Substitutions in a minibinder against an alphaproteobacterial DNA-binding response regulator

The surface this binder covered was mostly helical, with exposed aliphatic and aromatic side chains, a glycine-rich loop offering backbone hydrogen bonds, and several glutamates. It belongs to a DNA-binding response regulator from Alphaproteobacteria, and the sequence shown may be only part of that protein. All structures and binding outcomes here were predicted by computer, and none was measured.

Target sequence: MVASDRPDQSDPFRPTVGGGPKVQQASLNIIIADDHPLFRGALRQTLETIFDQIAIHEAGALEQVGEQLEISEDIDLVLLDLSMPGVRGFSGLLYLRAQYPSIPVVIVSASEDVPTIRRCMEFGASGFIPKSLSIDAIAQGIRAVLNGETWVPESIDLSAPYSDEITELVERLNTLTPQQVRVLMMLSEGLLNKQIAYELSVSEATVKAHVSAILQKLNVDSRTQAVIAAAKIEAGQWQSISVKN

Starting minibinder, 92 residues: MASREEVLEAVEKILEKAKDEELKEKIRRLRELVKEDKISEALNEMEEVYDGVKGDEELRKLFLFAAFRMATYIGAPMGDIILKAMIKKMRQ

At the start, binder helix 4 laid Leu64, Phe65 and Phe68 around target Tyr95, while its Lys61 and Arg69 formed salt bridges with target Glu70 and Glu63. Helix 5 covered the target's Leu94, Met185, Ile233 and Trp238. Each trial changed the best binder so far, called the template, and was compared with it.

Trial 1. Alanine 85, which lay in helix 5 against target Trp238, was changed to tyrosine. The variant was predicted to bind worse and was dropped. It could not be placed reliably on the target, so crowding by the much larger ring is only a possible explanation.

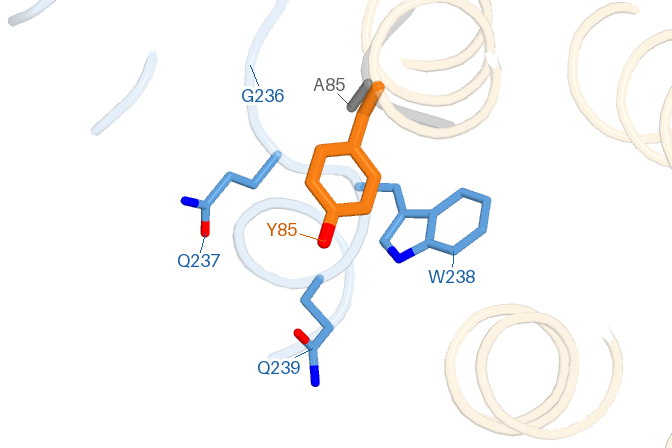
Alanine 85 to tyrosine, overlaid on the template's pose, with the old side chain gray, the new one orange, and target residues including Gln237 and Trp238 blue. Here and below, any dashes link polar atoms that lie close in one sampled model; the text goes by what most predictions agree on, which may be fewer bonds.

Trial 2. Four substitutions came together: glutamate 41 to tyrosine, glutamate 47 to tyrosine, lysine 61 to arginine and leucine 83 to isoleucine. In helix 3, Glu41 had grazed target Asn245 and Glu47 had rested on target Trp238. Lys61 had paired with target Glu70, and Leu83 had met target Ser91 and Leu94. The calculation strongly disfavored the set. With no dependable structure, no single change could be blamed.

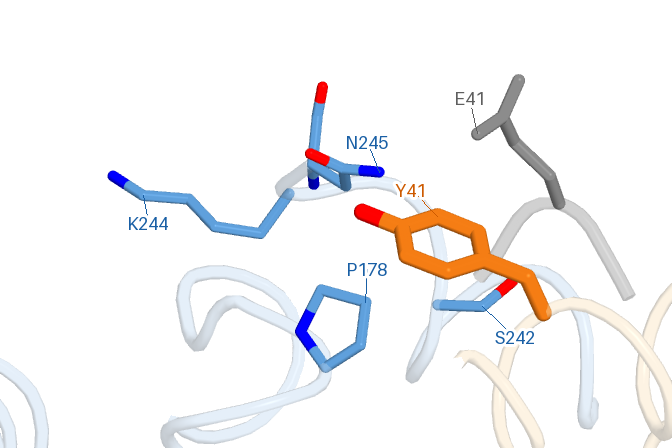
Glutamate 41 to tyrosine on the template's pose, near target Pro178, Lys244 and Asn245.

Trial 3. Helix 4 took lysine 61 to arginine, phenylalanine 63 to tyrosine, phenylalanine 68 to tyrosine and threonine 72 to valine. Lys61 had held its salt bridge, while binder Phe63 had no lasting contact. Phe68 had nestled among target Leu62, Val87, Ser91 and Tyr95, and Thr72 had hydrogen-bonded to that serine. This was a far poorer predicted binder, with an uncertain placement. Burying a new hydroxyl at 68 or removing one at 72 could each have contributed.

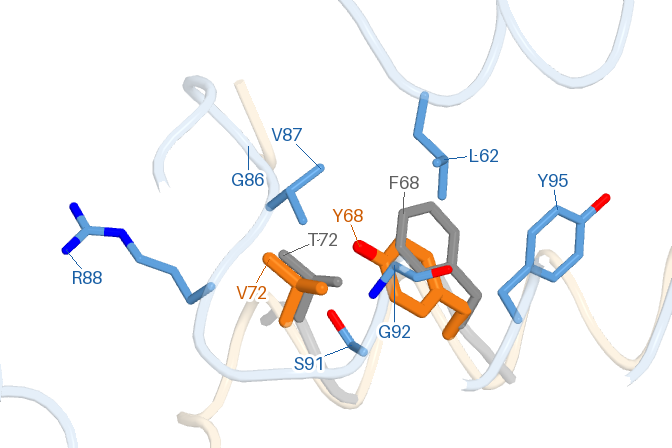
Phenylalanine 68 to tyrosine and threonine 72 to valine on the template's pose, with target Leu62, Val87, Ser91 and Tyr95.

Trial 4. The substitutions were glycine 75 to phenylalanine, isoleucine 81 to asparagine, lysine 84 to isoleucine and methionine 86 to aspartate. Gly75, in a loop, had no stable partner. Ile81 had touched target Ile233, Lys84 target Glu122 and Phe123, and Met86 target Trp238. Predicted binding was far worse, and no trustworthy complex emerged. Putting polar groups in place of two hydrophobic contacts is a plausible cause.

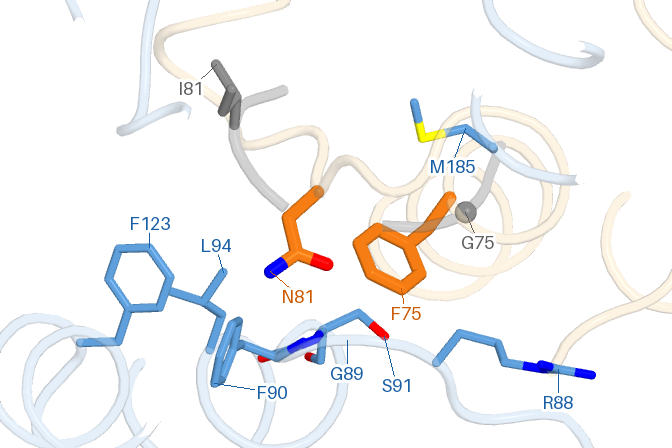
Isoleucine 81 to asparagine and glycine 75 to phenylalanine on the template's pose, with target Phe90, Leu94, Phe123 and Met185.

Trial 5. Proline 77, early in helix 5 and against target Ala230, Ala231 and Ile233, was changed to leucine. The calculation disfavored it, so the starting design remained the template. The complex was poorly defined, but leucine may have lacked room in this binding arrangement.

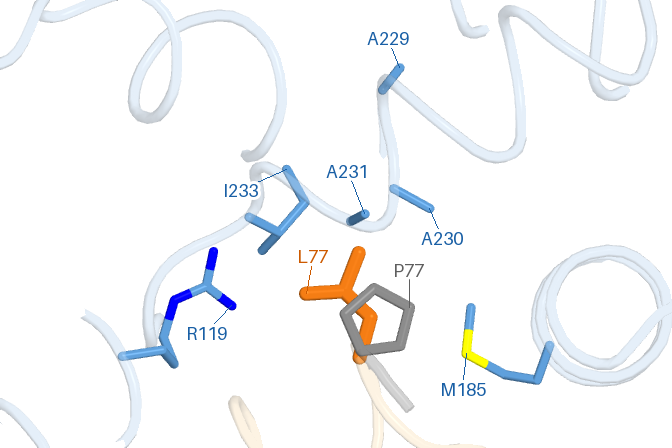
Proline 77 to leucine on the template's pose, beside target Ala230, Ala231 and Ile233.

Trial 6. This trial combined threonine 72 to asparagine, isoleucine 81 to leucine, lysine 84 to leucine and alanine 85 to tyrosine. Thr72 had contacted target Gly86, Val87 and Ser91, and Ile81 target Ile233. Lys84 had formed a salt bridge with target Glu122, and Ala85 had touched target Trp238. The combination was predicted to bind better and became the template. The binder shifted, and Asn72 hydrogen-bonded to the backbone of target Gly86 and Arg88 as well as to Ser91. Leu81 reached target Leu173, Leu84 lay on target Leu94 and Phe123, and Tyr85 covered target Leu176, Thr177 and Pro178. The backbone of binder Ser40 also bonded to target Arg182. Its new surroundings may explain why the tyrosine disfavored in trial 1 was now accommodated, though no substitution can be credited alone.

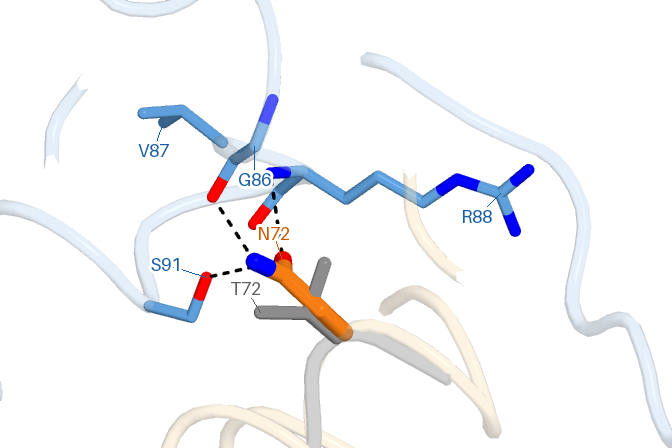
Threonine 72 to asparagine, with the old binder laid onto the new pose, beside target Gly86, Val87, Arg88 and Ser91.

Trial 7. Alanine 76, which only brushed target Gly89 from the start of helix 5, was changed to valine. The result was a poorer predicted binder and was not kept. Val76 contacted target Arg88 and Trp238, and binder Lys13 paired with target Glu63, while the Ser40 bond disappeared. These contacts do not clearly explain the outcome, although a branched side chain may fit awkwardly so near the target loop.

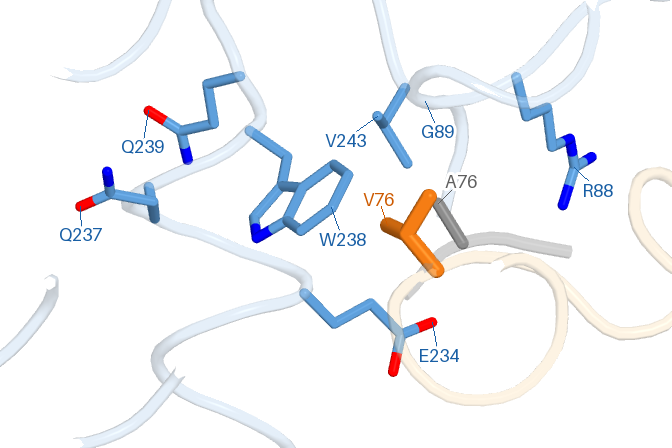
Alanine 76 to valine, with target Arg88, Gly89 and Trp238.

Trial 8. Leucine 64 in helix 4, seated against target Tyr95, Ala98 and Gln99, was changed to glycine. The variant was predicted to bind far worse and had no reliable placement. Glycine probably both emptied a hydrophobic contact and loosened the helix.

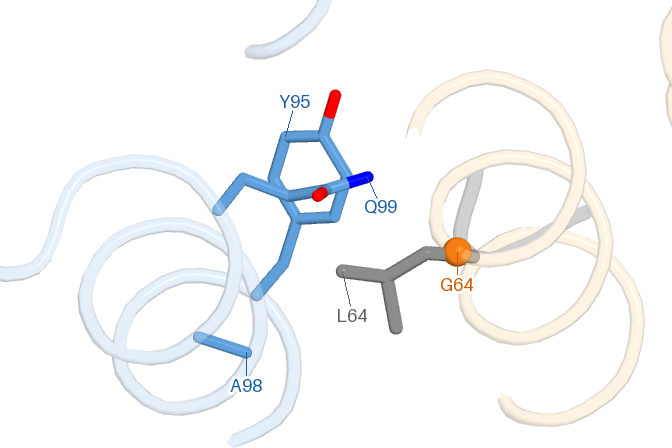
Leucine 64 to glycine, with target Tyr95, Ala98 and Gln99.

Trial 9. The changes were glutamate 47 to lysine, phenylalanine 65 to methionine, isoleucine 74 to leucine and isoleucine 87 to leucine. On the target, the old residues had respectively touched Pro178, Tyr95, Met185 (faintly), and Leu94 with Ala98. The set was heavily disfavored by the calculation, leaving no credible complex to inspect. Either the charge reversal or the altered hydrophobic shapes might have mattered.

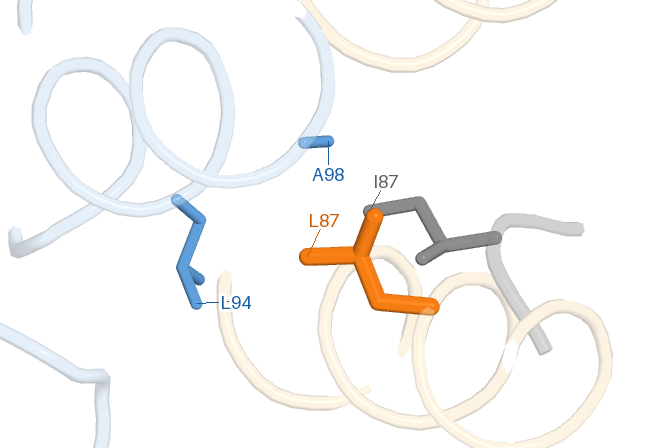
Isoleucine 87 to leucine, with target Leu94 and Ala98.

Trial 10. Proline 77, now resting on target Ile233 and Glu234, was again changed to leucine. This time the calculation favored it, and it entered the template. Leu77 kept both partners, added target Trp238 and made a backbone hydrogen bond to target Glu234. Binder Leu43 replaced Glu47 against target Pro178, and Leu81 gained target Asn174 and Val181, although the Ser40 backbone bond was lost. The contrast with trial 5 suggests that the shift in trial 6 had made room for leucine.

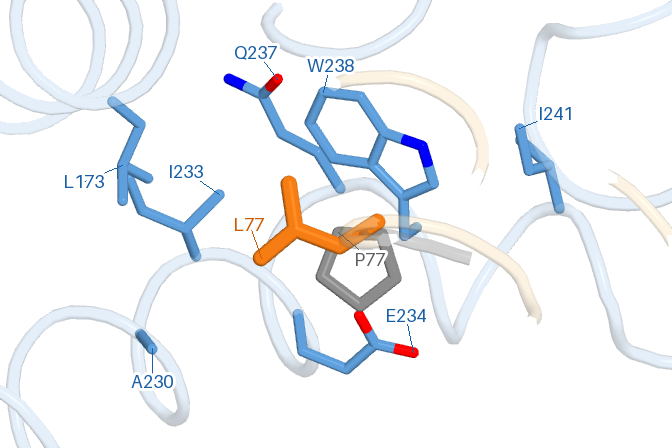
Proline 77 to leucine, with target Ile233, Glu234 and Trp238.

Trial 11. Isoleucine 82 in helix 5, which pressed against target Pro178 and Val181, was changed to methionine. This made a much poorer predicted binder, and isoleucine stayed. Met82 held no persistent contact, though binder Leu77 picked up target Leu173. The compact, branched isoleucine probably filled this spot in a way that flexible methionine could not.

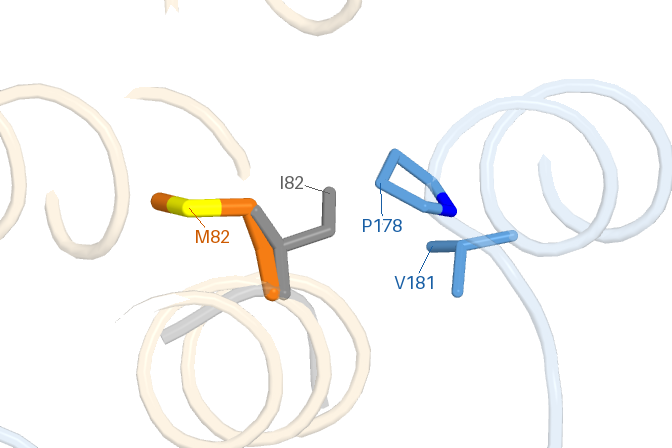
Isoleucine 82 to methionine, with target Pro178 and Val181.

Trial 12. Methionine 86 in helix 5, in marginal contact with target Pro178, was changed to phenylalanine. The variant was predicted to bind better and was carried forward. Phe86 also only skimmed the proline, while binder Asp80 gained packing against target Ser91. Direct contact explains little here, and the ring may instead have steadied the helix within the binder.

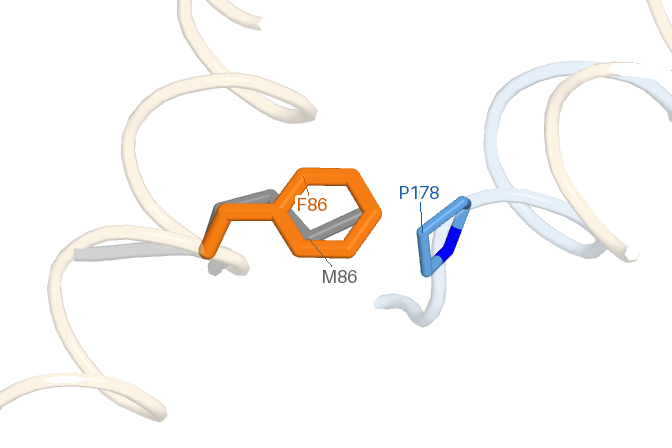
Methionine 86 to phenylalanine, beside target Pro178.

Trial 13. The substitutions were asparagine 44 to glutamate, asparagine 72 to isoleucine, leucine 77 to glutamate and aspartate 80 to alanine. Asn44 had hydrogen-bonded to target Gln179, Asn72 to target Arg88 and Ser91, and Asp80 to target Trp238 and the backbone of Phe90 and Ser91. Leu77 had lain against target Ile233, Glu234 and Trp238. The calculation strongly disfavored the variant and gave no dependable structure. Stripping polar partners from the target loop and placing a negative charge near target Glu234 are both likely costs, but they were not tested separately.

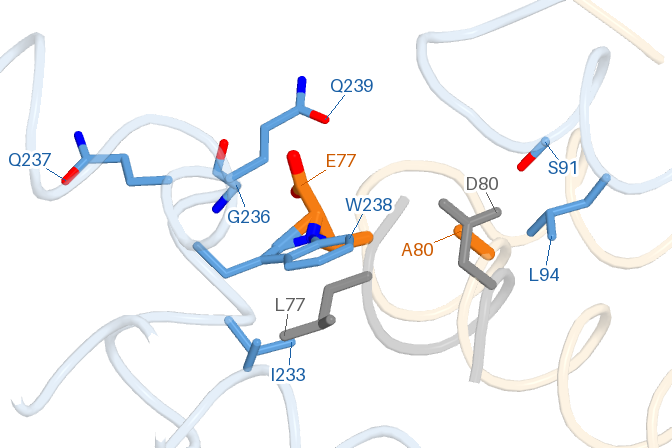
Leucine 77 to glutamate and aspartate 80 to alanine, with target Ser91, Leu94, Ile233 and Trp238.

Trial 14. Asparagine 44 in helix 3, hydrogen-bonded to target Gln179, was changed to glutamine. Predicted binding was essentially unchanged, and the template kept asparagine. Gln44 made only glancing contact with its partner, which suggests that this hydrogen bond contributed little.

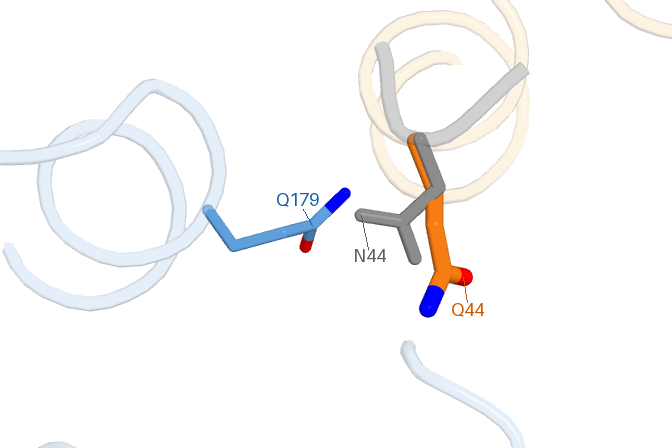
Asparagine 44 to glutamine, beside target Gln179.

Trial 15. Phenylalanine 86, at the fringe of target Pro178, was changed to valine. The variant was predicted to bind worse and was set aside. Val86 had no consistent target contact. Together with trial 12, this suggests that a large aromatic side chain helped here, perhaps indirectly.

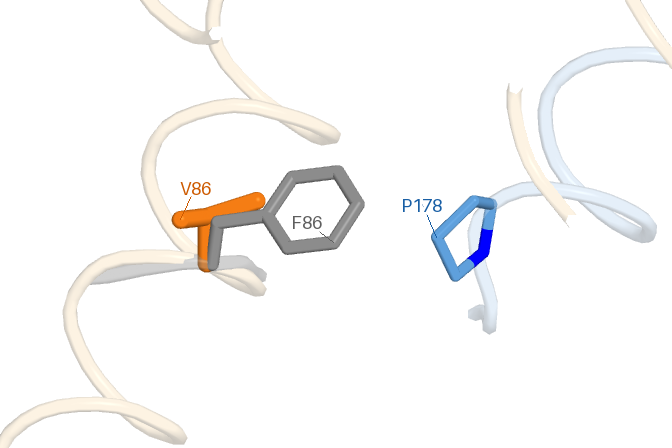
Phenylalanine 86 to valine, beside target Pro178.

The best design came from trial 12 and was a far better predicted binder than the start, with a confidently modelled interface. It carried Asn72, Leu77, Leu81, Leu84, Tyr85 and Phe86.

Final sequence: MASREEVLEAVEKILEKAKDEELKEKIRRLRELVKEDKISEALNEMEEVYDGVKGDEELRKLFLFAAFRMANYIGALMGDLILLYFIKKMRQ

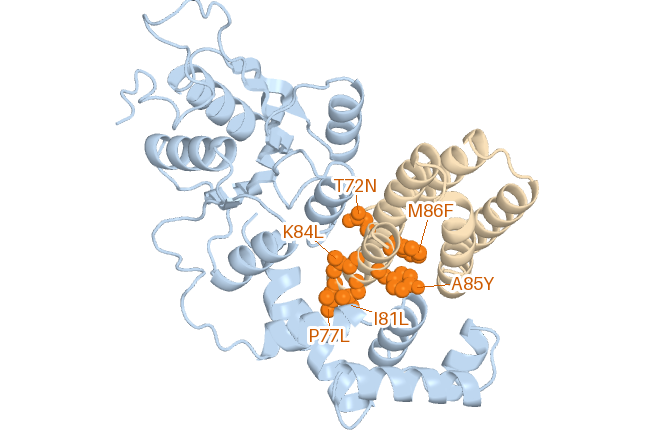
The whole final complex, with the target pale blue, the binder pale orange, and side chains that differ from the start as orange spheres.

For this target, the predictions favor two largely hydrophobic helix faces with polar side chains at the glycine-rich loop. On binder helix 4, that means Leu64, Phe65 and Phe68 around target Tyr95, with Lys61 and Arg69 facing the target's glutamates. Binder Asn72 and Asp80 supply hydrogen bonds to the loop and to target Ser91, although neither was varied alone.

On helix 5, the favored pattern has leucine at 77 against target Ile233 and Trp238, and isoleucine at 82 against target Pro178 and Val181. Binder Met78, Leu81, Leu83, Leu84 and Ile87 complete the nonpolar face, with aromatic rings at 85 and 86. Leu77 and Tyr85 depend on context, since each was disfavored alone in the starting design.

The predictions argue against glycine at binder position 64, valine at 76 or 86, and methionine at 82. Less directly, they also argue against putting polar or charged groups at the hydrophobic contacts of helix 5, or removing the hydrogen bonds to the target loop.